The target is the bacterial addiction module toxin RelE, and the binder is an antibody Fv.

Target sequence: MPKWEQAKVYNSFRLLAEFGTLLGMPHARHIQGKLWELRPGGVRLLYFTFENSQFVILHGFRKQTNQTPRLEIEIALRRVQELEET

Starting heavy and light chains: VH: QVQLVQSGAEVKKPGASVKVSCKASGYTFTNYIINWVRQATGQGLEWMGGMAVNSGGTGYAQKFQGRVTMTTNTAISTAYMELSSLRSEDTAVYYCVRSSNIVIYGHGPGLPDPWGQGTLVTVSS VL: QSVLTQPPSASGTPGQRVTISCSGSSSNFGRYYISWYQQLPGTAPKLLIYSNNKRSSGVPDRFSGSKSGTSASLAIGGLQSEDEADYYCAAPKIGRSIYIVFGGGTRLTVL

Predicted starting complex, target first:
Amino acid sequence: MPKWEQAKVYNSFRLLAEFGTLLGMPHARHIQGKLWELRPGGVRLLYFTFENSQFVILHGFRKQTNQTPRLEIEIALRRVQELEET
Amino acid sequence: QVQLVQSGAEVKKPGASVKVSCKASGYTFTNYIINWVRQATGQGLEWMGGMAVNSGGTGYAQKFQGRVTMTTNTAISTAYMELSSLRSEDTAVYYCVRSSNIVIYGHGPGLPDPWGQGTLVTVSS
Amino acid sequence: QSVLTQPPSASGTPGQRVTISCSGSSSNFGRYYISWYQQLPGTAPKLLIYSNNKRSSGVPDRFSGSKSGTSASLAIGGLQSEDEADYYCAAPKIGRSIYIVFGGGTRLTVL
């Protein structure tokens, strides 16, 4: 990942940490339920919200369309299910 | 430099309460979680709970639910942990420790850093 | 809930290499990065290793970490007397909120 792209990802994490569940467009978009999407540059990061303003980054992919592909959402949901089985 | 400085040692009787403070400096206080971890003499580290500073939301370990309260005063970048109904087995060093409120699946930053210097709480009859 | 297991003690002589293990019982811990902390007598824990194998600032390169599956290791090469300390592994645990799980700790004695 190029350094300029790493910087955008780092800045998105900083904004998420600061604003939590108040973070919205253009930086974050709601997908479904507790699943959200961070939008640093051409990268998309699916994250799940937890109680107490905590977050898990579940899956990353490069933007190809304006819509989040169903396959990417399914990967993220499977990963959160794995984490919650304990 | 990032730093957490805690209040001084306390001696308490059984049944009393204690409130330990933790002052943060060198970083944006509201962007992180403050955790509390205790350590009885000769024992391991025990996570008590944590608080997301930006929202005031807390998560407490089940063992301490109902006896622990974690709060902050963001104007002075200070976190507090109050433990009530003290017993002799609560004698321990209590640490505050910063952590990220973001975890990355399969990747990501390490666990909590930095730690406060610790506060000895002695509960004796 | 899952527990991180460490041997309670380890020992070595100066110049030797020692390894401290940390194992989890849950596949969830296999998904997370492990951190290692050094606690010198009478002091707060200090971060040594984060993200399984990355050294914190100022940590000598004779300290190294590794992880395979649900097991992790801290290795200390060229053992020195000042390495005598308690060592803890730690990982996040996901529930309704995210909390921290520590291993039971390993007391390292330098003979």
């Amino acid at each position: 990942m190029p350094k300029w792209e790493q910087a955008k990802v780092y800045n998105s994490f900083r904004l998420l940490a600061e604003f939590g569940t108040l973070l919205g467009m253009p930086h974050a978009r709601h997908i479904q339920g507790k699943l959200w999407e961070l939008r640093p540059g051409g990268v998309r990061l699916l994250y799940f919200t937890f109680e107490n303003s905590q977050f898990v980054i579940l899956h990353g992919f490069r933007k190809q369309t304006n819509q989040t592909p169903r396959l990417e959402i399914e990967i993220a949901l499977r990963r959160v299910q794995e984490l919650e089985e304990t | 430099q990032v730093q957490l400085v805690q209040s001084g040692a306390e001696v308490k009787k059984p049944g009393a309460s204690v409130k330990v403070s933790c002052k943060a400096s060198g970083y944006t206080f509201t962007n992180y979680i403050i955790n509390w971890v205790r350590q009885a003499t000769g024992q391991g580290l025990e996570w008590m709970g944590g608080m997301a500073v930006n929202s005031g939301g807390t998560g407490y370990a089940q063992k301490f639910q109902g006896r622990v309260t974690m709060t902050t005063n963001t104007a002075i970048s200070t976190a507090y942990m109050e433990l009530s109904s003290l017993r002799s087995e609560d004698t321990a060093v209590y640490y505050c420790v910063r952590s990220s409120n973001i975890v990355i699946y399969g990747h990501g930053p390490g666990l909590p850093d930095p730690w406060g210097q610790g506060t000895l709480v002695t509960v004796s009859s | 809930q899952s527990v991180l297991t460490q041997p309670p003690s380890a020992s070595g002589t100066p110049g030797q290499r020692v390894t401290i293990s940390c194992s989890g019982s849950s596949s969830n811990f296999g998904r997370y990065y492990i951190s290692w902390y050094q606690q010198l007598p009478g002091t707060a824990p200090k971060l040594l290793i984060y993200s399984n194998n990355k050294r914190s600032s100022g940590v000598p390169d004779r300290f190294s970490g590794s992880k395979s599956g649900t097991s992790a290791s801290l290795a200390i090469g060229g053992l020195q007397s000042e390495d005598e300390a308690d060592y803890y592994c730690a990982a996040p645990k996901i529930g309704r909120s995210i909390y921290i799980v520590f291993g039971g700790g390993t007391r390292l004695t330098v003979l």

The site on RelE spans a strand region around F50 to L58, including the E51–S53 turn, with helical residues F13 to F19 on one side and R79 to E85 on the other. Numbering runs sequentially along each chain, not by an antibody scheme. All structures and binding effects here are computed estimates, untested by experiment. Each trial is compared with the parent, the best design up to that point.

## Trial 1

Swapped into the parent, heavy-chain A52V and S55L with light-chain R96L are predicted to impair binding. The larger heavy-chain residues pack on target S53, but the light-chain leucine gives up arginine's salt bridge and backbone hydrogen bond to target E51. Losing that charge pair may contribute.

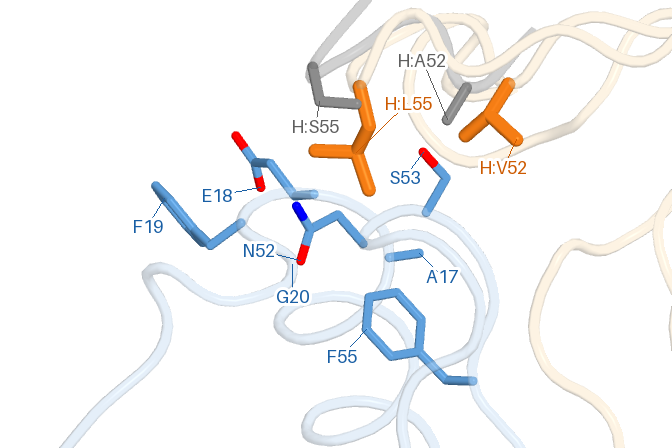
Heavy-chain S55L and A52V near target G20, N52, S53 and F55, with old side chains gray, new ones orange and target residues blue. Throughout, dashed lines are the polar contacts of just the one model drawn; the text goes by what most predictions agree on, which may be fewer bonds.

## Trial 2

With heavy-chain N31T, V103I and L111G, predicted binding rises. Isoleucine keeps the backbone hydrogen bonds to target F55 and I57 and adds packing on V56, plausibly through its extra carbon. Threonine touches target A17 as well as E18, while position 111 makes no steady contact. All three carry forward, their shares unresolved.

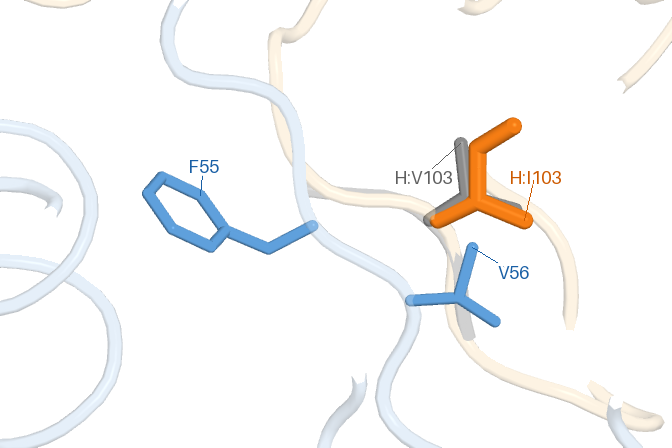
Heavy-chain V103I beside target F55 and V56.

## Trial 3

Here heavy-chain I102R and Y105H are examined with light-chain K93R and Y99N. Predicted binding is greatly diminished. The variant cannot be placed reliably, so its contacts are unknown. In the parent, heavy-chain I102 lies against target F13, L16, A17, F55 and I57, a nonpolar patch that probably suits arginine poorly.

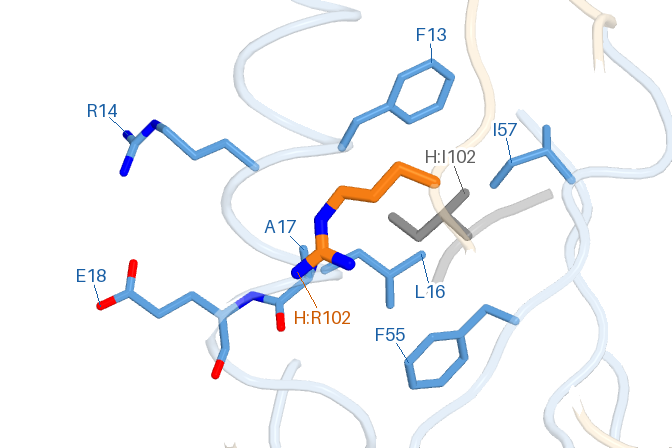
Heavy-chain I102R, with the variant laid onto the parent's pose, near target F13, L16, A17, F55 and I57.

## Trial 4

Introducing heavy-chain T30E, I33A and Y105F sharply impairs modeled binding. Alanine largely loses the packing on target Q54, and phenylalanine lacks the hydroxyl that bonded to target E82. Position 30 still only grazes target A17. Hydrogen bonds to target N52 and A17 also disappear, so the cost may be spread out.

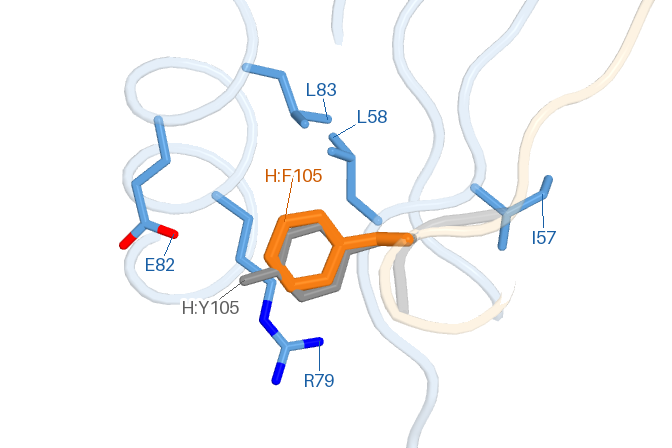
Heavy-chain Y105F among target I57, L58, R79, E82 and L83.

## Trial 5

With heavy-chain N101P alone, predicted binding goes up. Proline gives up asparagine's hydrogen bonds to the backbone of target A17 and S53, yet keeps the A17 packing and the backbone bond to F55. Its ring may hold CDR-H3 in a shape suited to pairing with the target strand. This becomes the parent.

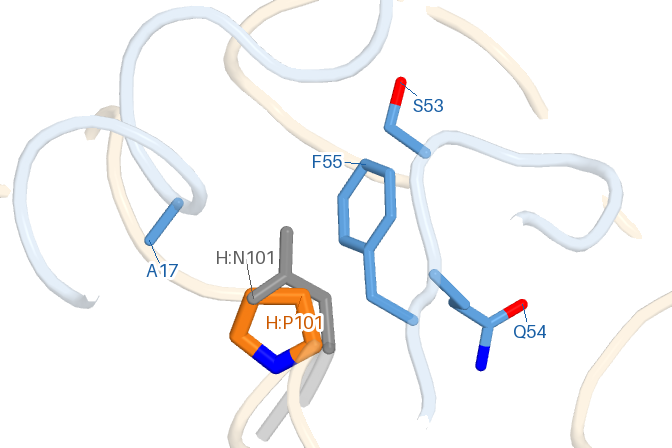
Heavy-chain N101P near target A17, S53, Q54 and F55.

## Trial 6

This trial examines heavy-chain T31F, S99T, I102V and I103V. Predicted binding is diminished. The shorter valines lose target F13 from position 102 and V56 from position 103, suggesting that reach matters along this strand. Position 31 loses target A17, which V102 now touches, and position 99 stays out of contact.

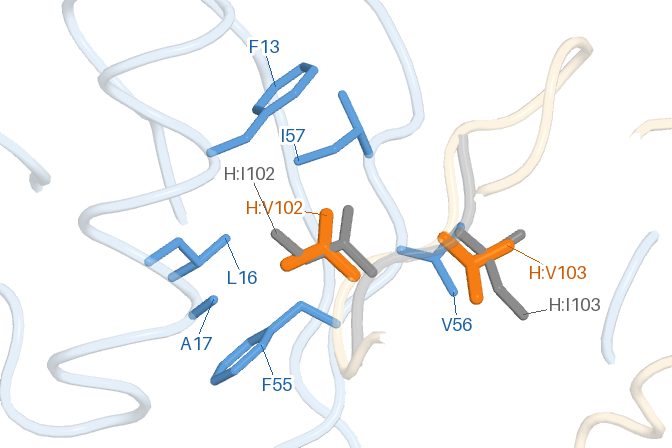
Heavy-chain I102V and I103V near target F13, L16, V56 and I57.

## Trial 7

Swapped into the parent by itself, heavy-chain Y105F is predicted to impair binding. The ring still packs on target L58, R79 and L83, and the backbone still pairs with I57. Only the hydrogen bond to target E82 goes, which points to the tyrosine hydroxyl as a real contributor.

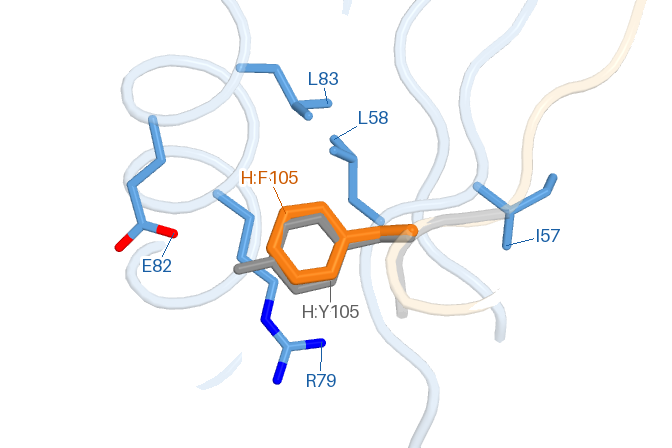
Heavy-chain Y105F beside target L58, R79, E82 and L83.

## Trial 8

With light-chain S27A, predicted binding stays about level. Serine only brushes target E85, and alanine makes no steady contact, while neighboring light-chain N28 now packs there. This peripheral hydroxyl seems dispensable. The parent stays.

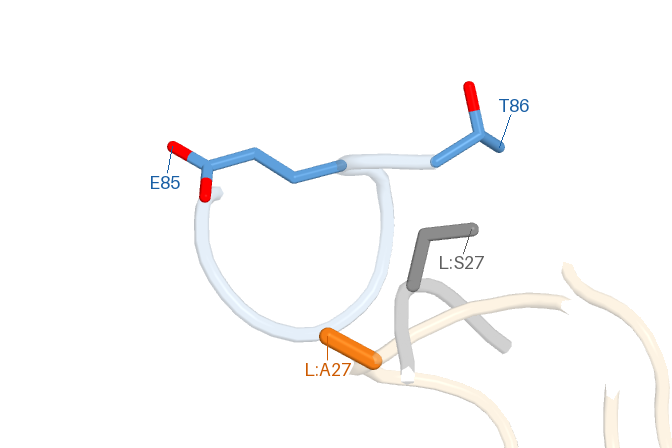
Light-chain S27A near target E85 and T86.

## Trial 9

Here heavy-chain T31F and I102V are joined by light-chain I98Y. Modeled binding falls steeply. The heavy-chain contacts shift as in trial 6. Tyrosine still touches target Q54 but loses its backbone hydrogen bond there and the packing on F50. Contacts with target E51 and N52 also go, suggesting the larger ring unsettles the fit around the turn.

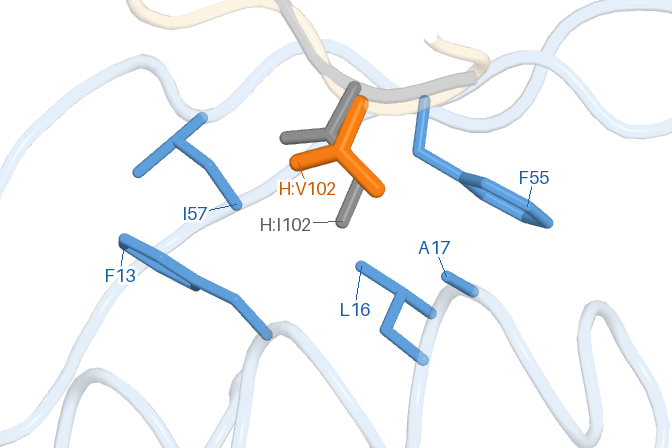
Heavy-chain I102V near target F13, L16, A17 and I57.

## Trial 10

Combining heavy-chain I103Y and Y105E with light-chain R96S and S97F severely impairs predicted binding. Y103 preserves the strand contacts, but E105 loses all steady contact, perhaps because a carboxylate suits neither the leucines nor E82 on the target. On the light chain, S96 only grazes target E51, and F97 packs on Q54 instead of E51.

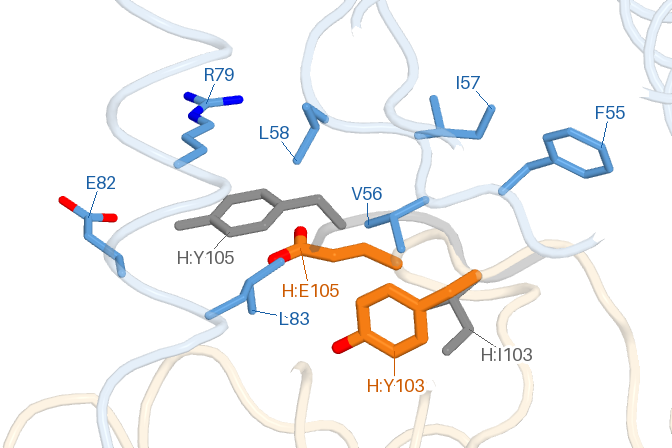
Heavy-chain I103Y and Y105E near target V56, I57, L58, E82 and L83.

## Trial 11

With heavy-chain G59A and I102F plus light-chain R31G and S97Y, predicted binding is roughly flat. Heavy-chain F102 covers more of the nonpolar patch, adding target A17 and F55, and A59 packs on N52. Light-chain G31 gives up the contacts with target E82, while Y97 stays on E51. Gains and losses may cancel, and nothing carries forward.

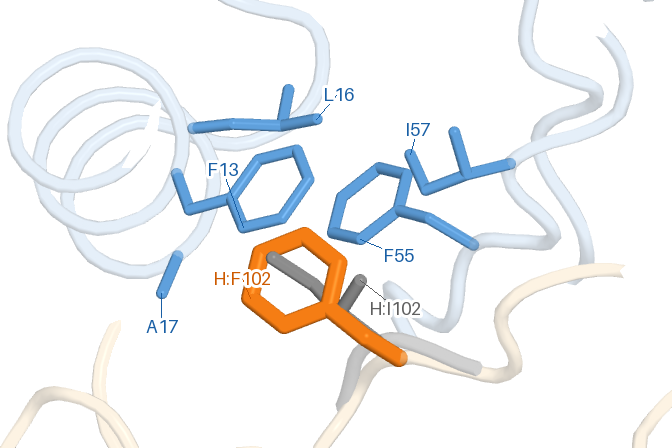
Heavy-chain I102F against target F13, L16, A17, F55 and I57.

## Trial 12

Here heavy-chain T30G, S55Y, T58W and P101F are examined. Predicted binding is much diminished. F101 adds packing on target L16 and F55, but Y55 and W58 lose the hydrogen bonds to target S53 and N52. Heavy-chain N54 also lets go of the target's A17 and E18 backbone. The new rings may be too bulky for this polar edge.

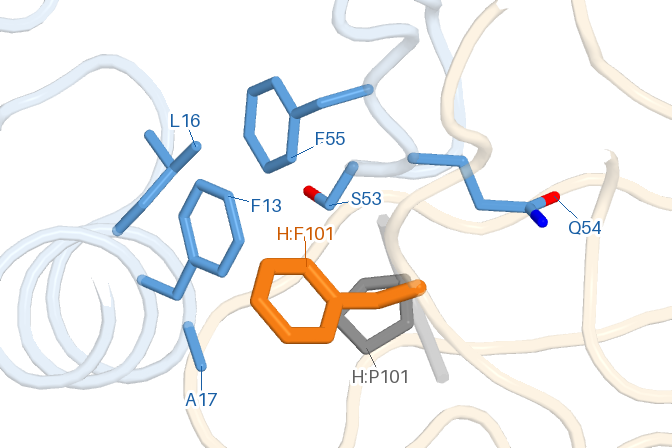
Heavy-chain P101F near target L16, A17 and F55.

## Trial 13

Swapped into the parent, heavy-chain A52S leaves predicted binding essentially unaltered. Packing on target N52 becomes a hydrogen bond to its backbone, apparently an even trade between small side chains. Alanine is retained.

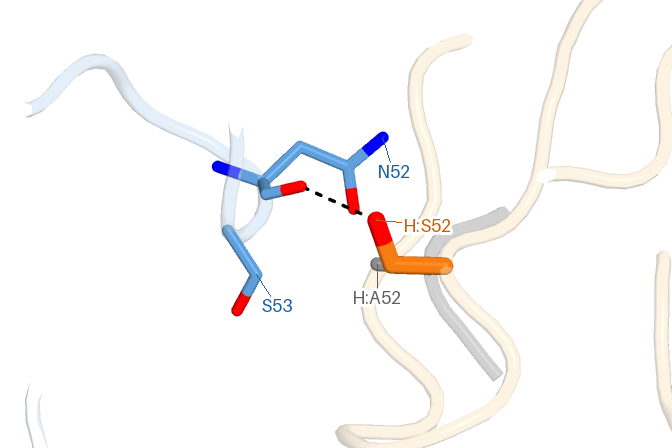
Heavy-chain A52S beside target N52 and S53.

## Trial 14

With light-chain G95I, predicted binding goes down. Isoleucine packs on target F50 and L83, where glycine only brushed F50. However, light-chain I94 loses F50, and R96 and S97 lose contacts with target E51. The branched side chain seems to displace its neighbors in CDR-L3.

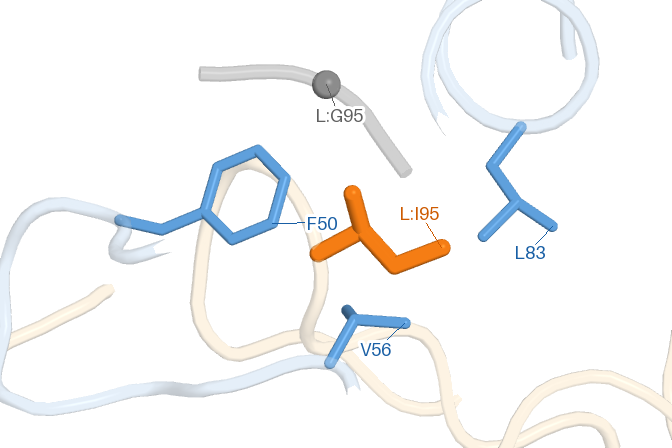
Light-chain G95I, with the old binder laid onto the new pose, near target F50, V56 and L83.

## Trial 15

This trial examines heavy-chain P112L with light-chain G95S, S97R and I100W. Predicted binding is enhanced. Light-chain R97 adds a salt bridge to its packing on target E51, and I94 gains packing on E84 and a backbone hydrogen bond to E85. S95 touches the target only lightly, and L112 and W100 make no steady contact. The charge pair is a plausible contributor, though not isolated. All four carry forward.

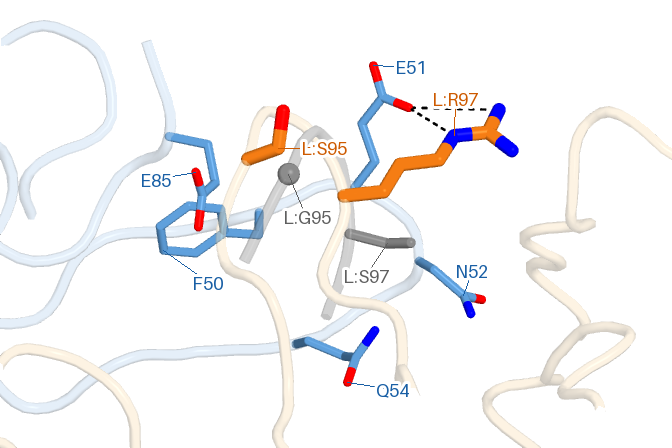
Light-chain S97R and G95S near target F50, E51 and E85.

## Trial 16

Introducing heavy-chain S55V, I102K, I103Y and I104V strongly impairs modeled binding. K102 loses target L16, A17 and I57, again suggesting that charge fits this patch badly. V104 no longer reaches target F13, and V55 replaces the S53 hydrogen bond with packing. Y103 adds contact with target L83, evidently without compensating.

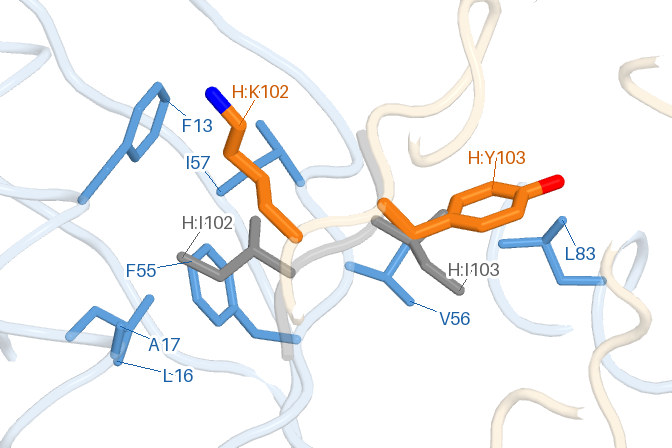
Heavy-chain I102K and I103Y near target F13, F55, V56 and L83.

## Trial 17

With heavy-chain I102L and light-chain N28P, I94L and I98T, predicted binding drops sharply. Heavy-chain L102 trades target A17 and I57 for F55. Light-chain L94 keeps only target L83, T98 loses F50 and the Q54 hydrogen bond, and P28 makes no steady contact. Side-chain shape may matter as well as hydrophobicity, although no mutation is isolated.

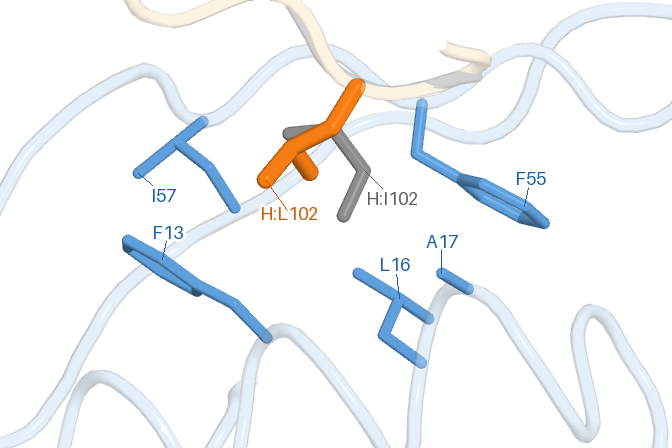
Heavy-chain I102L near target F13, L16, F55 and I57.

## What the predictions favor

The best design comes from trial 15, with a confidently modeled interface and far better predicted binding than the start. It carries heavy-chain N31T, N101P, V103I, L111G and P112L, and light-chain G95S, S97R and I100W.

Final sequences: VH: QVQLVQSGAEVKKPGASVKVSCKASGYTFTTYIINWVRQATGQGLEWMGGMAVNSGGTGYAQKFQGRVTMTTNTAISTAYMELSSLRSEDTAVYYCVRSSPIIIYGHGPGGLDPWGQGTLVTVSS VL: QSVLTQPPSASGTPGQRVTISCSGSSSNFGRYYISWYQQLPGTAPKLLIYSNNKRSSGVPDRFSGSKSGTSASLAIGGLQSEDEADYYCAAPKISRRIYWVFGGGTRLTVL

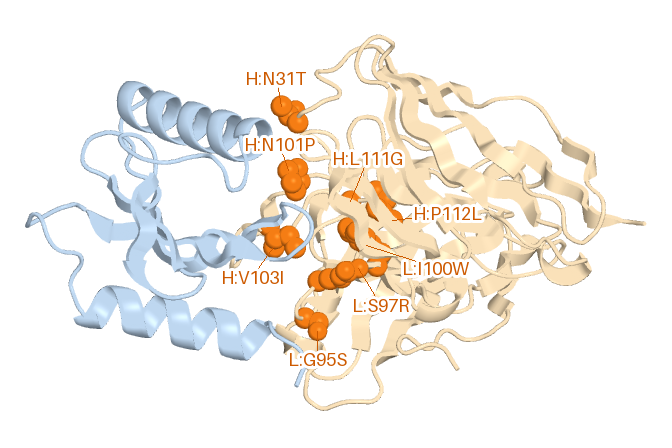
The final complex, with the target pale blue, the binder pale orange and side chains that differ from the start as orange spheres.

The predictions favor a CDR-H3 that pairs its backbone with target F55 and I57. Heavy-chain proline at 101 and tyrosine at 105, whose hydroxyl meets target E82, have support from single mutations. Between them, isoleucines at 102 to 104 cover target F13, L16, A17, V56 and I57, and phenylalanine at 102 may be tolerated.

On the light chain, the models favor I94 and I98 against target F50, a small residue at 95, and arginine at 97 facing target E51. Around target N52 and S53, small heavy-chain residues at 52 and 55 appear to suit best.

The predictions argue against removing the heavy-chain Y105 hydroxyl or putting isoleucine at light-chain 95. Less certainly, since these come from combined mutations, they disfavor charge at heavy-chain 102 or 105, shorter side chains at heavy-chain 102 to 104, and bulky residues at heavy-chain 55 and 58 or light-chain 98.